User: The target is a polyketide cyclase / dehydrase and lipid transport protein from Nitrososphaerota.

Target sequence: MAKEIHTEININAHVTKVWELLTDFHNFELWNPFIRKIEGTPTIETKIKIHISTSRGKKRIYQPKITKLVPSKELRWFGKSMIPGFFNGERIFVLEPLENNHTRVIHKEIFTGILVDLVGNRLDKDLYDSFVSMNEALKKRAEQ

Starting minibinder: NEEELDELLDELLEVFDELEGAPGGYKDPAARAARRRLKENPPSADFYRKKLKRAEKIRKDVKDPKRKKKADRLIRIFKKLVKLNE

Modelled complex:
Amino acid sequence: MAKEIHTEININAHVTKVWELLTDFHNFELWNPFIRKIEGTPTIETKIKIHISTSRGKKRIYQPKITKLVPSKELRWFGKSMIPGFFNGERIFVLEPLENNHTRVIHKEIFTGILVDLVGNRLDKDLYDSFVSMNEALKKRAEQ
Amino acid sequence: NEEELDELLDELLEVFDELEGAPGGYKDPAARAARRRLKENPPSADFYRKKLKRAEKIRKDVKDPKRKKKADRLIRIFKKLVKLNE
Repeated sequence: MAKEIHTEININAHVTKVWELLTDFHNFELWNPFIRKIEGTPTIETKIKIHISTSRGKKRIYQPKITKLVPSKELRWFGKSMIPGFFNGERIFVLEPLENNHTRVIHKEIFTGILVDLVGNRLDKDLYDSFVSMNEALKKRAEQ
Repeated sequence: NEEELDELLDELLEVFDELEGAPGGYKDPAARAARRRLKENPPSADFYRKKLKRAEKIRKDVKDPKRKKKADRLIRIFKKLVKLNE
């Protein structure tokens, strides 16, 4: 069974600027309240190490692989748990240019594995708030 | 009994957090709510049997000793949950 967290935000900035901020992994801890730090480079098929802090203060470290990297359009990474068949997550960012140099950002995650339908309720609330908080911080930084 | 179910559900949720990369001995504020929801809408024994069967299949392919131990713990929890929900 799969579960999804889906958020969107419209940003008053050109898609290339939003993309540059989103892929400037070294500086995430300066602005991002959710993804506090990323170690690695935005390079397809490479692993990165991400440090997150959710809205309720859960701290997690993941080492996903970048599976899609299309400049100014889409960034994906896929993280396996210690036992991949039990729980995995795919983080997805899609950027869509809008009129007047605005950008729509779709920020979502798809969870898979045999544990997903037992714990999905825990994932929805805290993670949803964390996604929204990150989206608002990205908007604030991009619009400066 | 109810205490045994509570302990198994707490252990299940602890294993899940460890699989998500949490340090051992965590205290998740949402864990009590998650346990309550599982008790209010309890999965059937058949639901847990399906999870057990899939977990055992995955376990056969696990090679790392630390991952084996974690998978075996989850399998043990599912076995007990099957029995409690029969």

All structures and binding outcomes here are computed predictions, not measurements.

What's the predicted effect of the binder edit A34P on binding?

Reply: Negative. A34, in the binder's second helix, rests against the target's R122, and with proline no reliable pose emerges. Proline lacks the backbone NH that a helix uses for hydrogen bonding, so it may distort this segment. The starting design remains the running best.

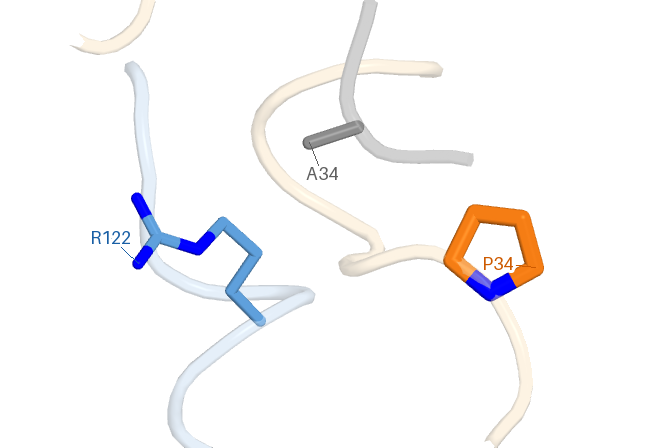
A34P overlaid on the earlier pose near target R122, with the old side chain gray, the new one orange and the target blue. Dashes in these pictures mark polar contacts in a single prediction; the text goes by what most predictions agree on, which may be fewer bonds.

User: Weaker or stronger in prediction: the binder with A22H and A30W?

Reply: Weaker, so both are dropped. Binder loop residue A22 touches target R60, while A30 in helix 2 grazes target R122. The variant cannot be placed with confidence. Either ring may be too bulky, but their effects cannot be separated.

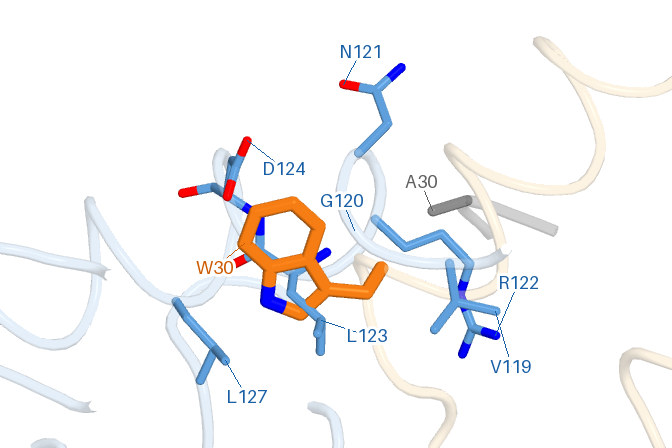
A30W overlaid on the earlier pose, with target V119, R122, L123 and L127.

User: Do K27G and P29A together favor or disfavor predicted binding?

Reply: They favor it, and both enter the running best. Neither original helix 2 residue has a steady target contact. Now the pose shifts: A29 meets target D124 and L127, and G27 brushes target F87. Binder L19 gains target S81 and F87, although binder E20 loses its salt bridge to target R60. Altered backbone flexibility may let the binder settle differently, but neither edit can be credited alone.

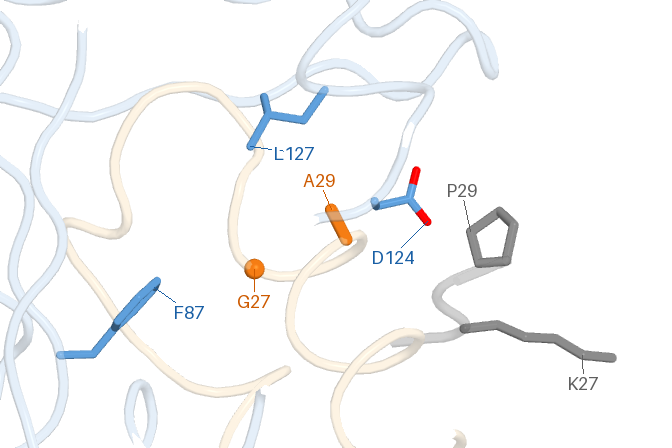
K27G and P29A with target F87, D124 and L127, the old binder overlaid on the new pose.

User: How does R67Q look for binding?

Reply: Unremarkable, with predicted binding about unchanged, so R67 stays. In helix 4, glutamine still lies against target M82 and I83 but loses arginine's hydrogen bond to the M82 backbone. That bond appears dispensable here.

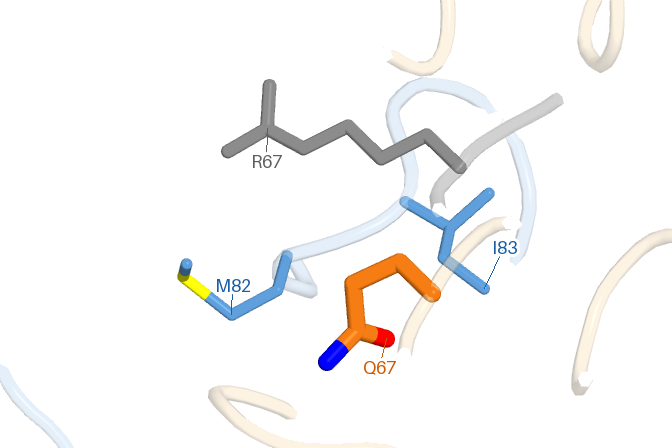
R67Q beside target M82 and I83.

User: Is L19M with A71V expected to be enhancing, neutral or detrimental for affinity?

Reply: Neutral, and neither is kept. In the binder's loop, M19 retains leucine's contacts with target S81, F86 and F87 and adds L115. In helix 4, V71 sits more firmly against target I83 and F86 than alanine does. Binder A29 loses target L127, which may offset these gains.

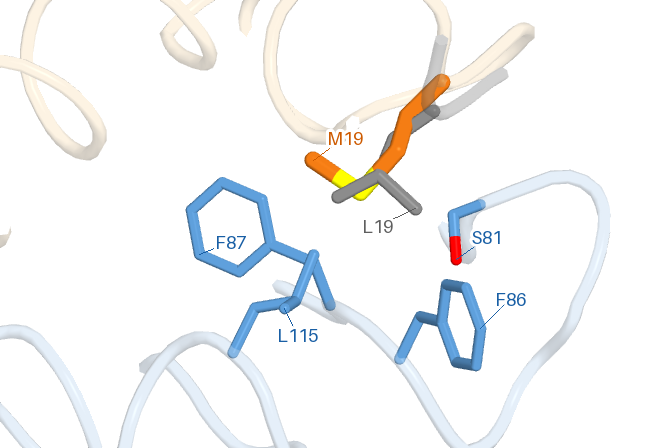
L19M among target S81, F86, F87 and L115.

User: What does A55M do to predicted binding?

Reply: Nothing appreciable, so A55 stays. This helix 3 alanine only skims target I114, whereas methionine reaches both I114 and F86. Binder I58 and F78 lose their own contacts with I114, suggesting that packing is merely redistributed.

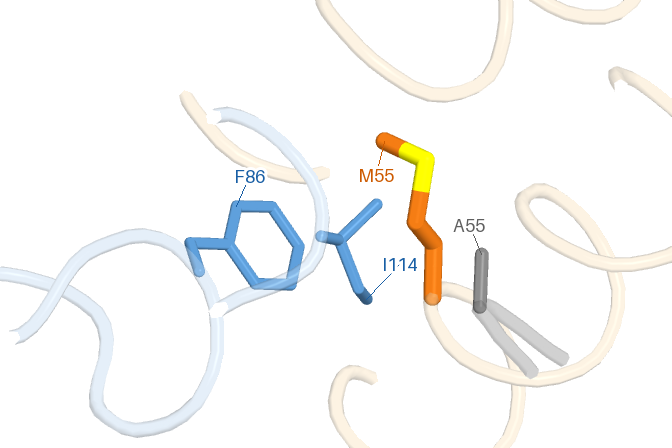
A55M beside target F86 and I114.

User: Is the binder with A22K predicted to bind more weakly or more strongly?

Reply: Much more weakly, and the edit is discarded. In the running best, loop residue A22 lies against target F87, and with lysine there is no dependable pose. A long, charged side chain probably fits poorly against that aromatic ring. A need for something small would also fit the step containing A22H.

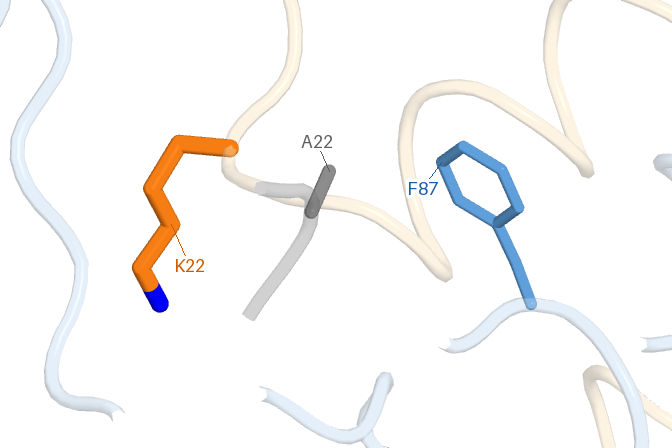
A22K overlaid on the earlier pose, next to target F87.

User: Comment on whether R37L favors or disfavors binding.

Reply: It strongly disfavors predicted binding, so R37 stays. From helix 2, arginine hydrogen bonds to the backbone of target D117 and L118 and lies along V119 and G120. Leucine hardly reaches this stretch, and binder R32 also loses its salt bridge to target D126. The site seems to need a long hydrogen bond donor for its backbone carbonyls, a role leucine's side chain cannot fill.

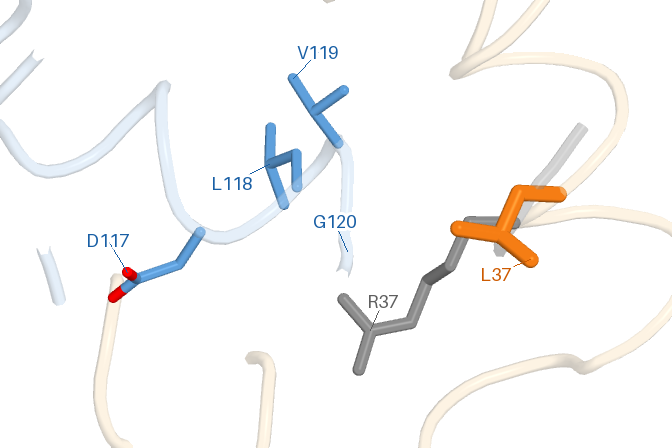
R37L with target D117, L118, V119 and G120.

User: How does F78M look?

Reply: Poor; modelled binding deteriorates, and F78 is retained. This helix 4 ring spans target I114 and L118, but methionine holds only L118. The pose shifts, and binder P23 loses target N88 and G89. The broad, rigid ring may help fix the binder's orientation.

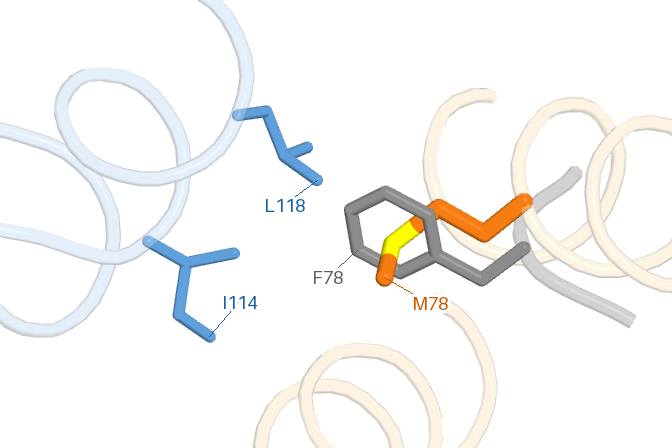
F78M beside target I114 and L118.

User: Classify the predicted effect of P23D on affinity: enhancing, neutral or detrimental?

Reply: Detrimental, so it is set aside. The binder's loop proline nestles against target Y62, F87, N88 and G89. Aspartate leaves that patch and only grazes target K59 as the pose shifts. A compact nonpolar ring probably suits this surface better than a charge that prefers water.

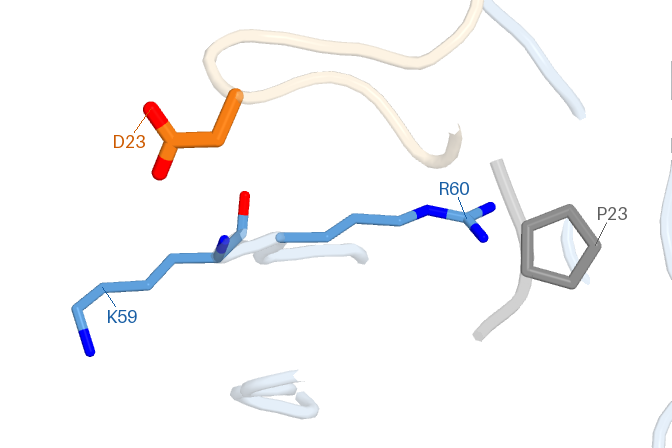
P23D with target K59 and R60, the old binder overlaid on the new pose.

User: What's the computed effect of I58Y on binding?

Reply: Strongly negative, and I58 stays. Isoleucine in helix 3 contacts target G85 and I114, while tyrosine instead meets I83, P84 and F86. Binder R37 loses its hydrogen bond to target L118, and binder L74 loses target L115. The larger ring may be prying neighboring contacts apart.

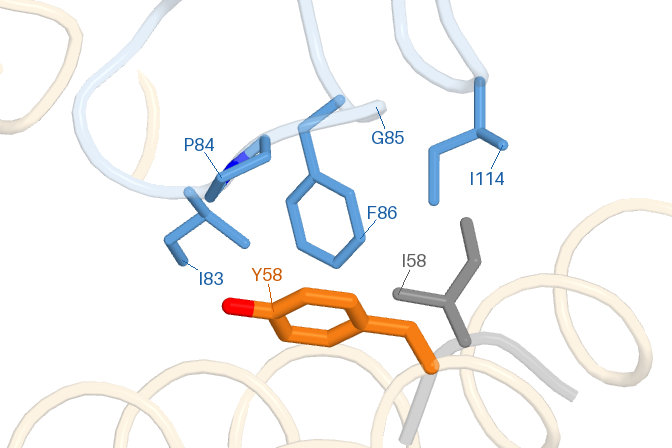
I58Y with target I83, P84, G85, F86 and I114.

User: Weaker or stronger: the binder with A30M?

Reply: Much stronger in prediction, and A30M joins the running best. Alanine in helix 2 scarcely reaches target V119. Methionine extends among target F87, F111, L115, V116, V119 and L123, apparently filling a hydrophobic pocket. Its flexible chain may fit where tryptophan cannot, though A30W appears only alongside A22H, which leaves that comparison uncertain.

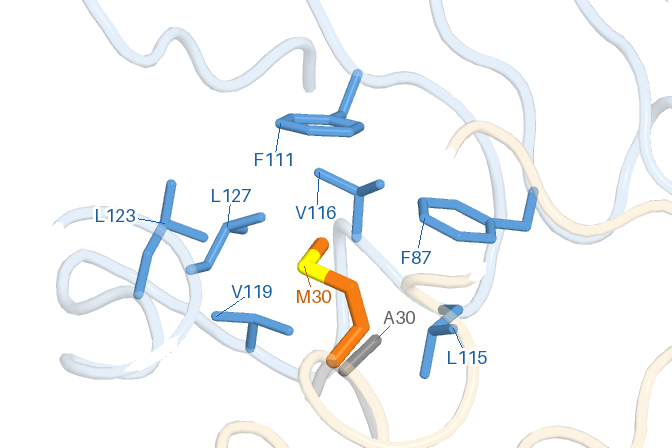
A30M among target F87, F111, L115, V116, V119, L123 and L127.

User: Does K70I favor or disfavor predicted binding?

Reply: It does neither, so K70 remains. Both side chains reach from helix 4 to target M82 and I83, with some contacts traded elsewhere. The hydrocarbon part of lysine may already supply the packing this spot can use.

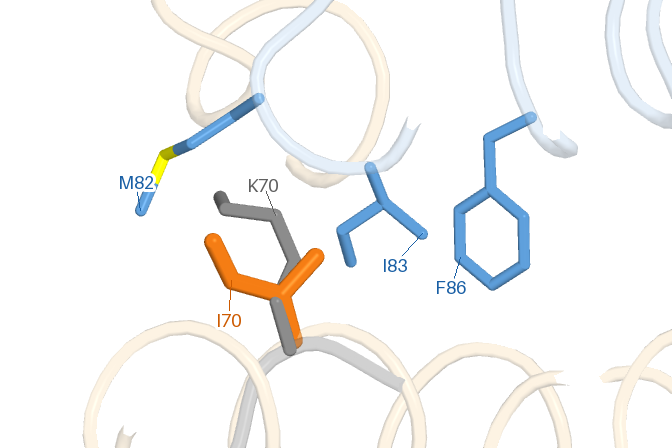
K70I near target M82, I83 and F86.

User: How does A55L look for binding?

Reply: Poor; predicted binding declines, and the edit is dropped. Leucine turns a glancing contact with target I114 into a full one, but binder L12 and L38 lose target L118, and binder I58 loses target F86. Since methionine is neutral here, extra bulk seems to offer nothing, and leucine's branched shape may be harder to accommodate.

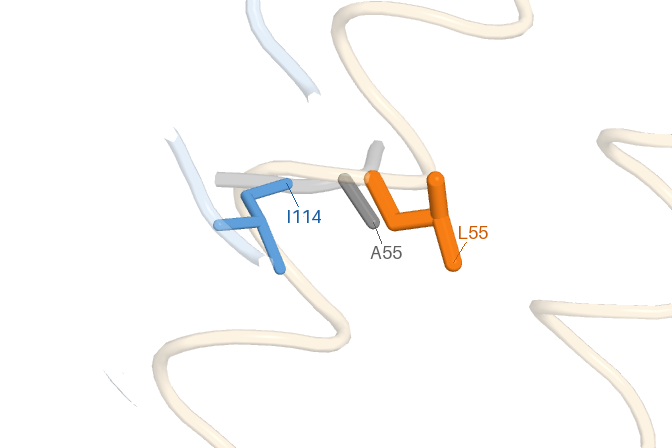
A55L beside target I114.

User: How would you classify D17E for predicted affinity?

Reply: Neutral, so D17 stays. This helix 1 aspartate forms a salt bridge with target K58, whereas glutamate only brushes target R60. Binder D28 gains a salt bridge to R60, so the charged pairs here may be able to substitute for one another.

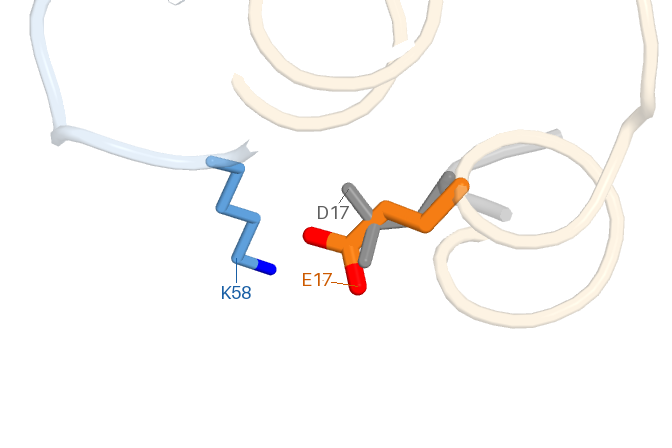
D17E near target K58.

User: What's the predicted effect of F16Y?

Reply: Positive, and the running best takes it up. Phenylalanine in helix 1 touches target F86, L115 and L118. Tyrosine keeps only L115 but adds a hydrogen bond to its backbone, plausibly anchoring the ring through the new hydroxyl. Elsewhere, binder L19 gains target F87 and binder Y26 loses a hydrogen bond to target R91, so the new bond may not be the whole explanation.

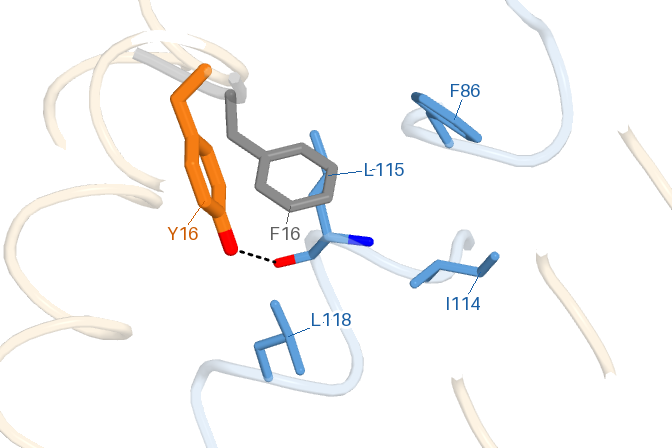
F16Y with target F86, I114, L115 and L118.

User: Weaker or stronger: the binder with Y16I and P23D?

Reply: Far weaker in prediction, and neither is kept. I16 still touches target L115 but cannot make tyrosine's hydrogen bond. D23 gives up proline's contacts with target G79, F87, N88 and G89 and just skims Y62. P23D is unfavorable alone in an earlier step, but each edit's share of this loss is unknown.

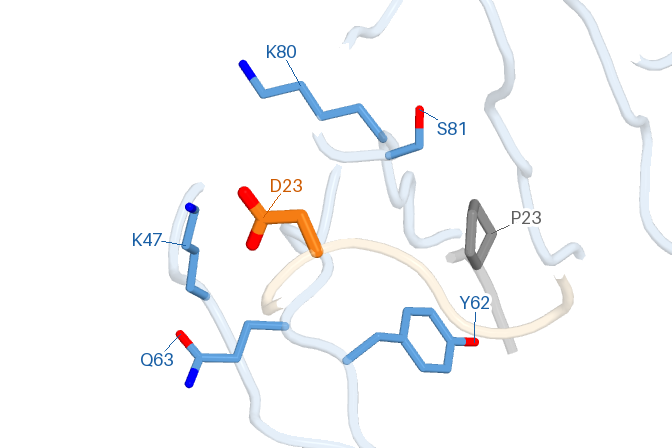
P23D with target K47, Y62, Q63, K80 and S81, the old binder overlaid on the new pose.

User: Is L74P expected to favor or disfavor binding?

Reply: It is expected to disfavor it, so L74 stays. Leucine in helix 4 contacts target F86 and L115, and proline keeps only F86. Binder L19 also loses target M82 and F86. Proline probably both shortens the reach and strains the helix.

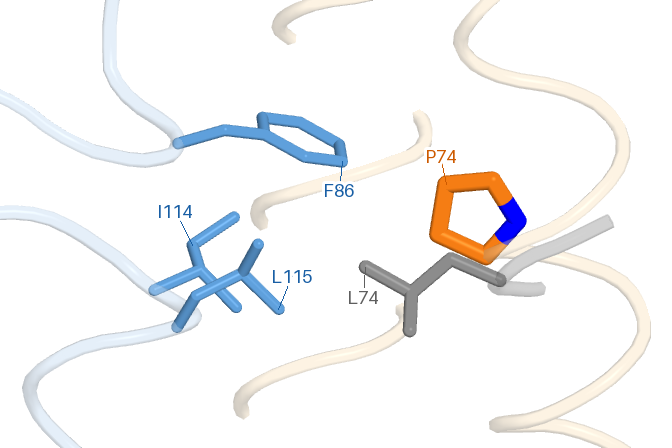
L74P near target F86, I114 and L115.

User: How does M30I look?

Reply: Poor; computed binding weakens, and M30 is retained. Isoleucine keeps target F87 and F111 but loses V119 and L123. It is shorter and branches close to the backbone, so, as with alanine, it probably leaves part of the pocket unfilled.

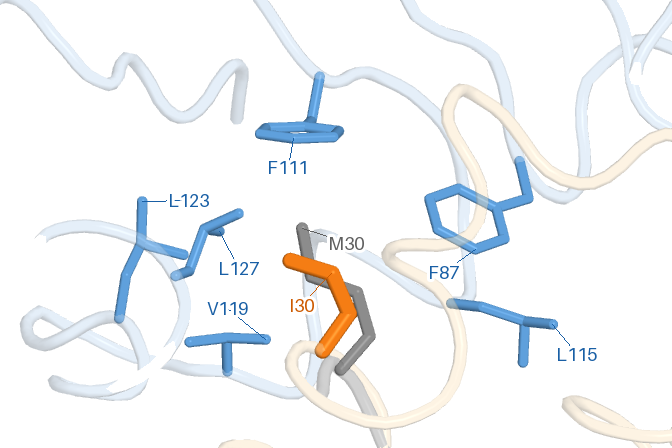
M30I among target F87, F111, V119 and L123.

User: Which design is best overall, and what does this target want from a binder?

Reply: The best carries F16Y, K27G, P29A and A30M. It is predicted to bind far better than the start, with a confidently modelled interface.

Final sequence: NEEELDELLDELLEVYDELEGAPGGYGDAMARAARRRLKENPPSADFYRKKLKRAEKIRKDVKDPKRKKKADRLIRIFKKLVKLNE

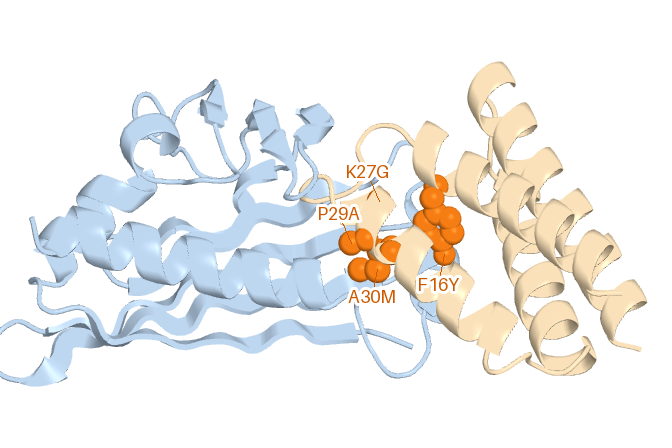
The final complex, with the target pale blue, the binder pale orange and side chains that differ from the start as orange spheres.

The predictions favor a long, flexible hydrophobic side chain at binder position 30, where methionine reaches target F87, F111, V119 and L123. They also favor hydrogen bonds to the target's backbone, from binder R37 to D117 and L118, and from binder Y16 to L115. The binder's loop does best with compact, uncharged A22 and P23 against target F87, while binder G27 and A29 are supported only as a pair. Binder I58, L74 and F78 supply nonpolar packing across target F86, I114, L115 and L118.

The predictions argue against lysine at binder position 22, aspartate at 23, proline at helical positions 34 and 74, leucine at 37 or 55, and a bulky tyrosine at 58. Positions 17, 67 and 70 tolerate the edits tried without benefit. Added bulk appears most useful where it fills open space, and unhelpful where it displaces a neighbor's contacts.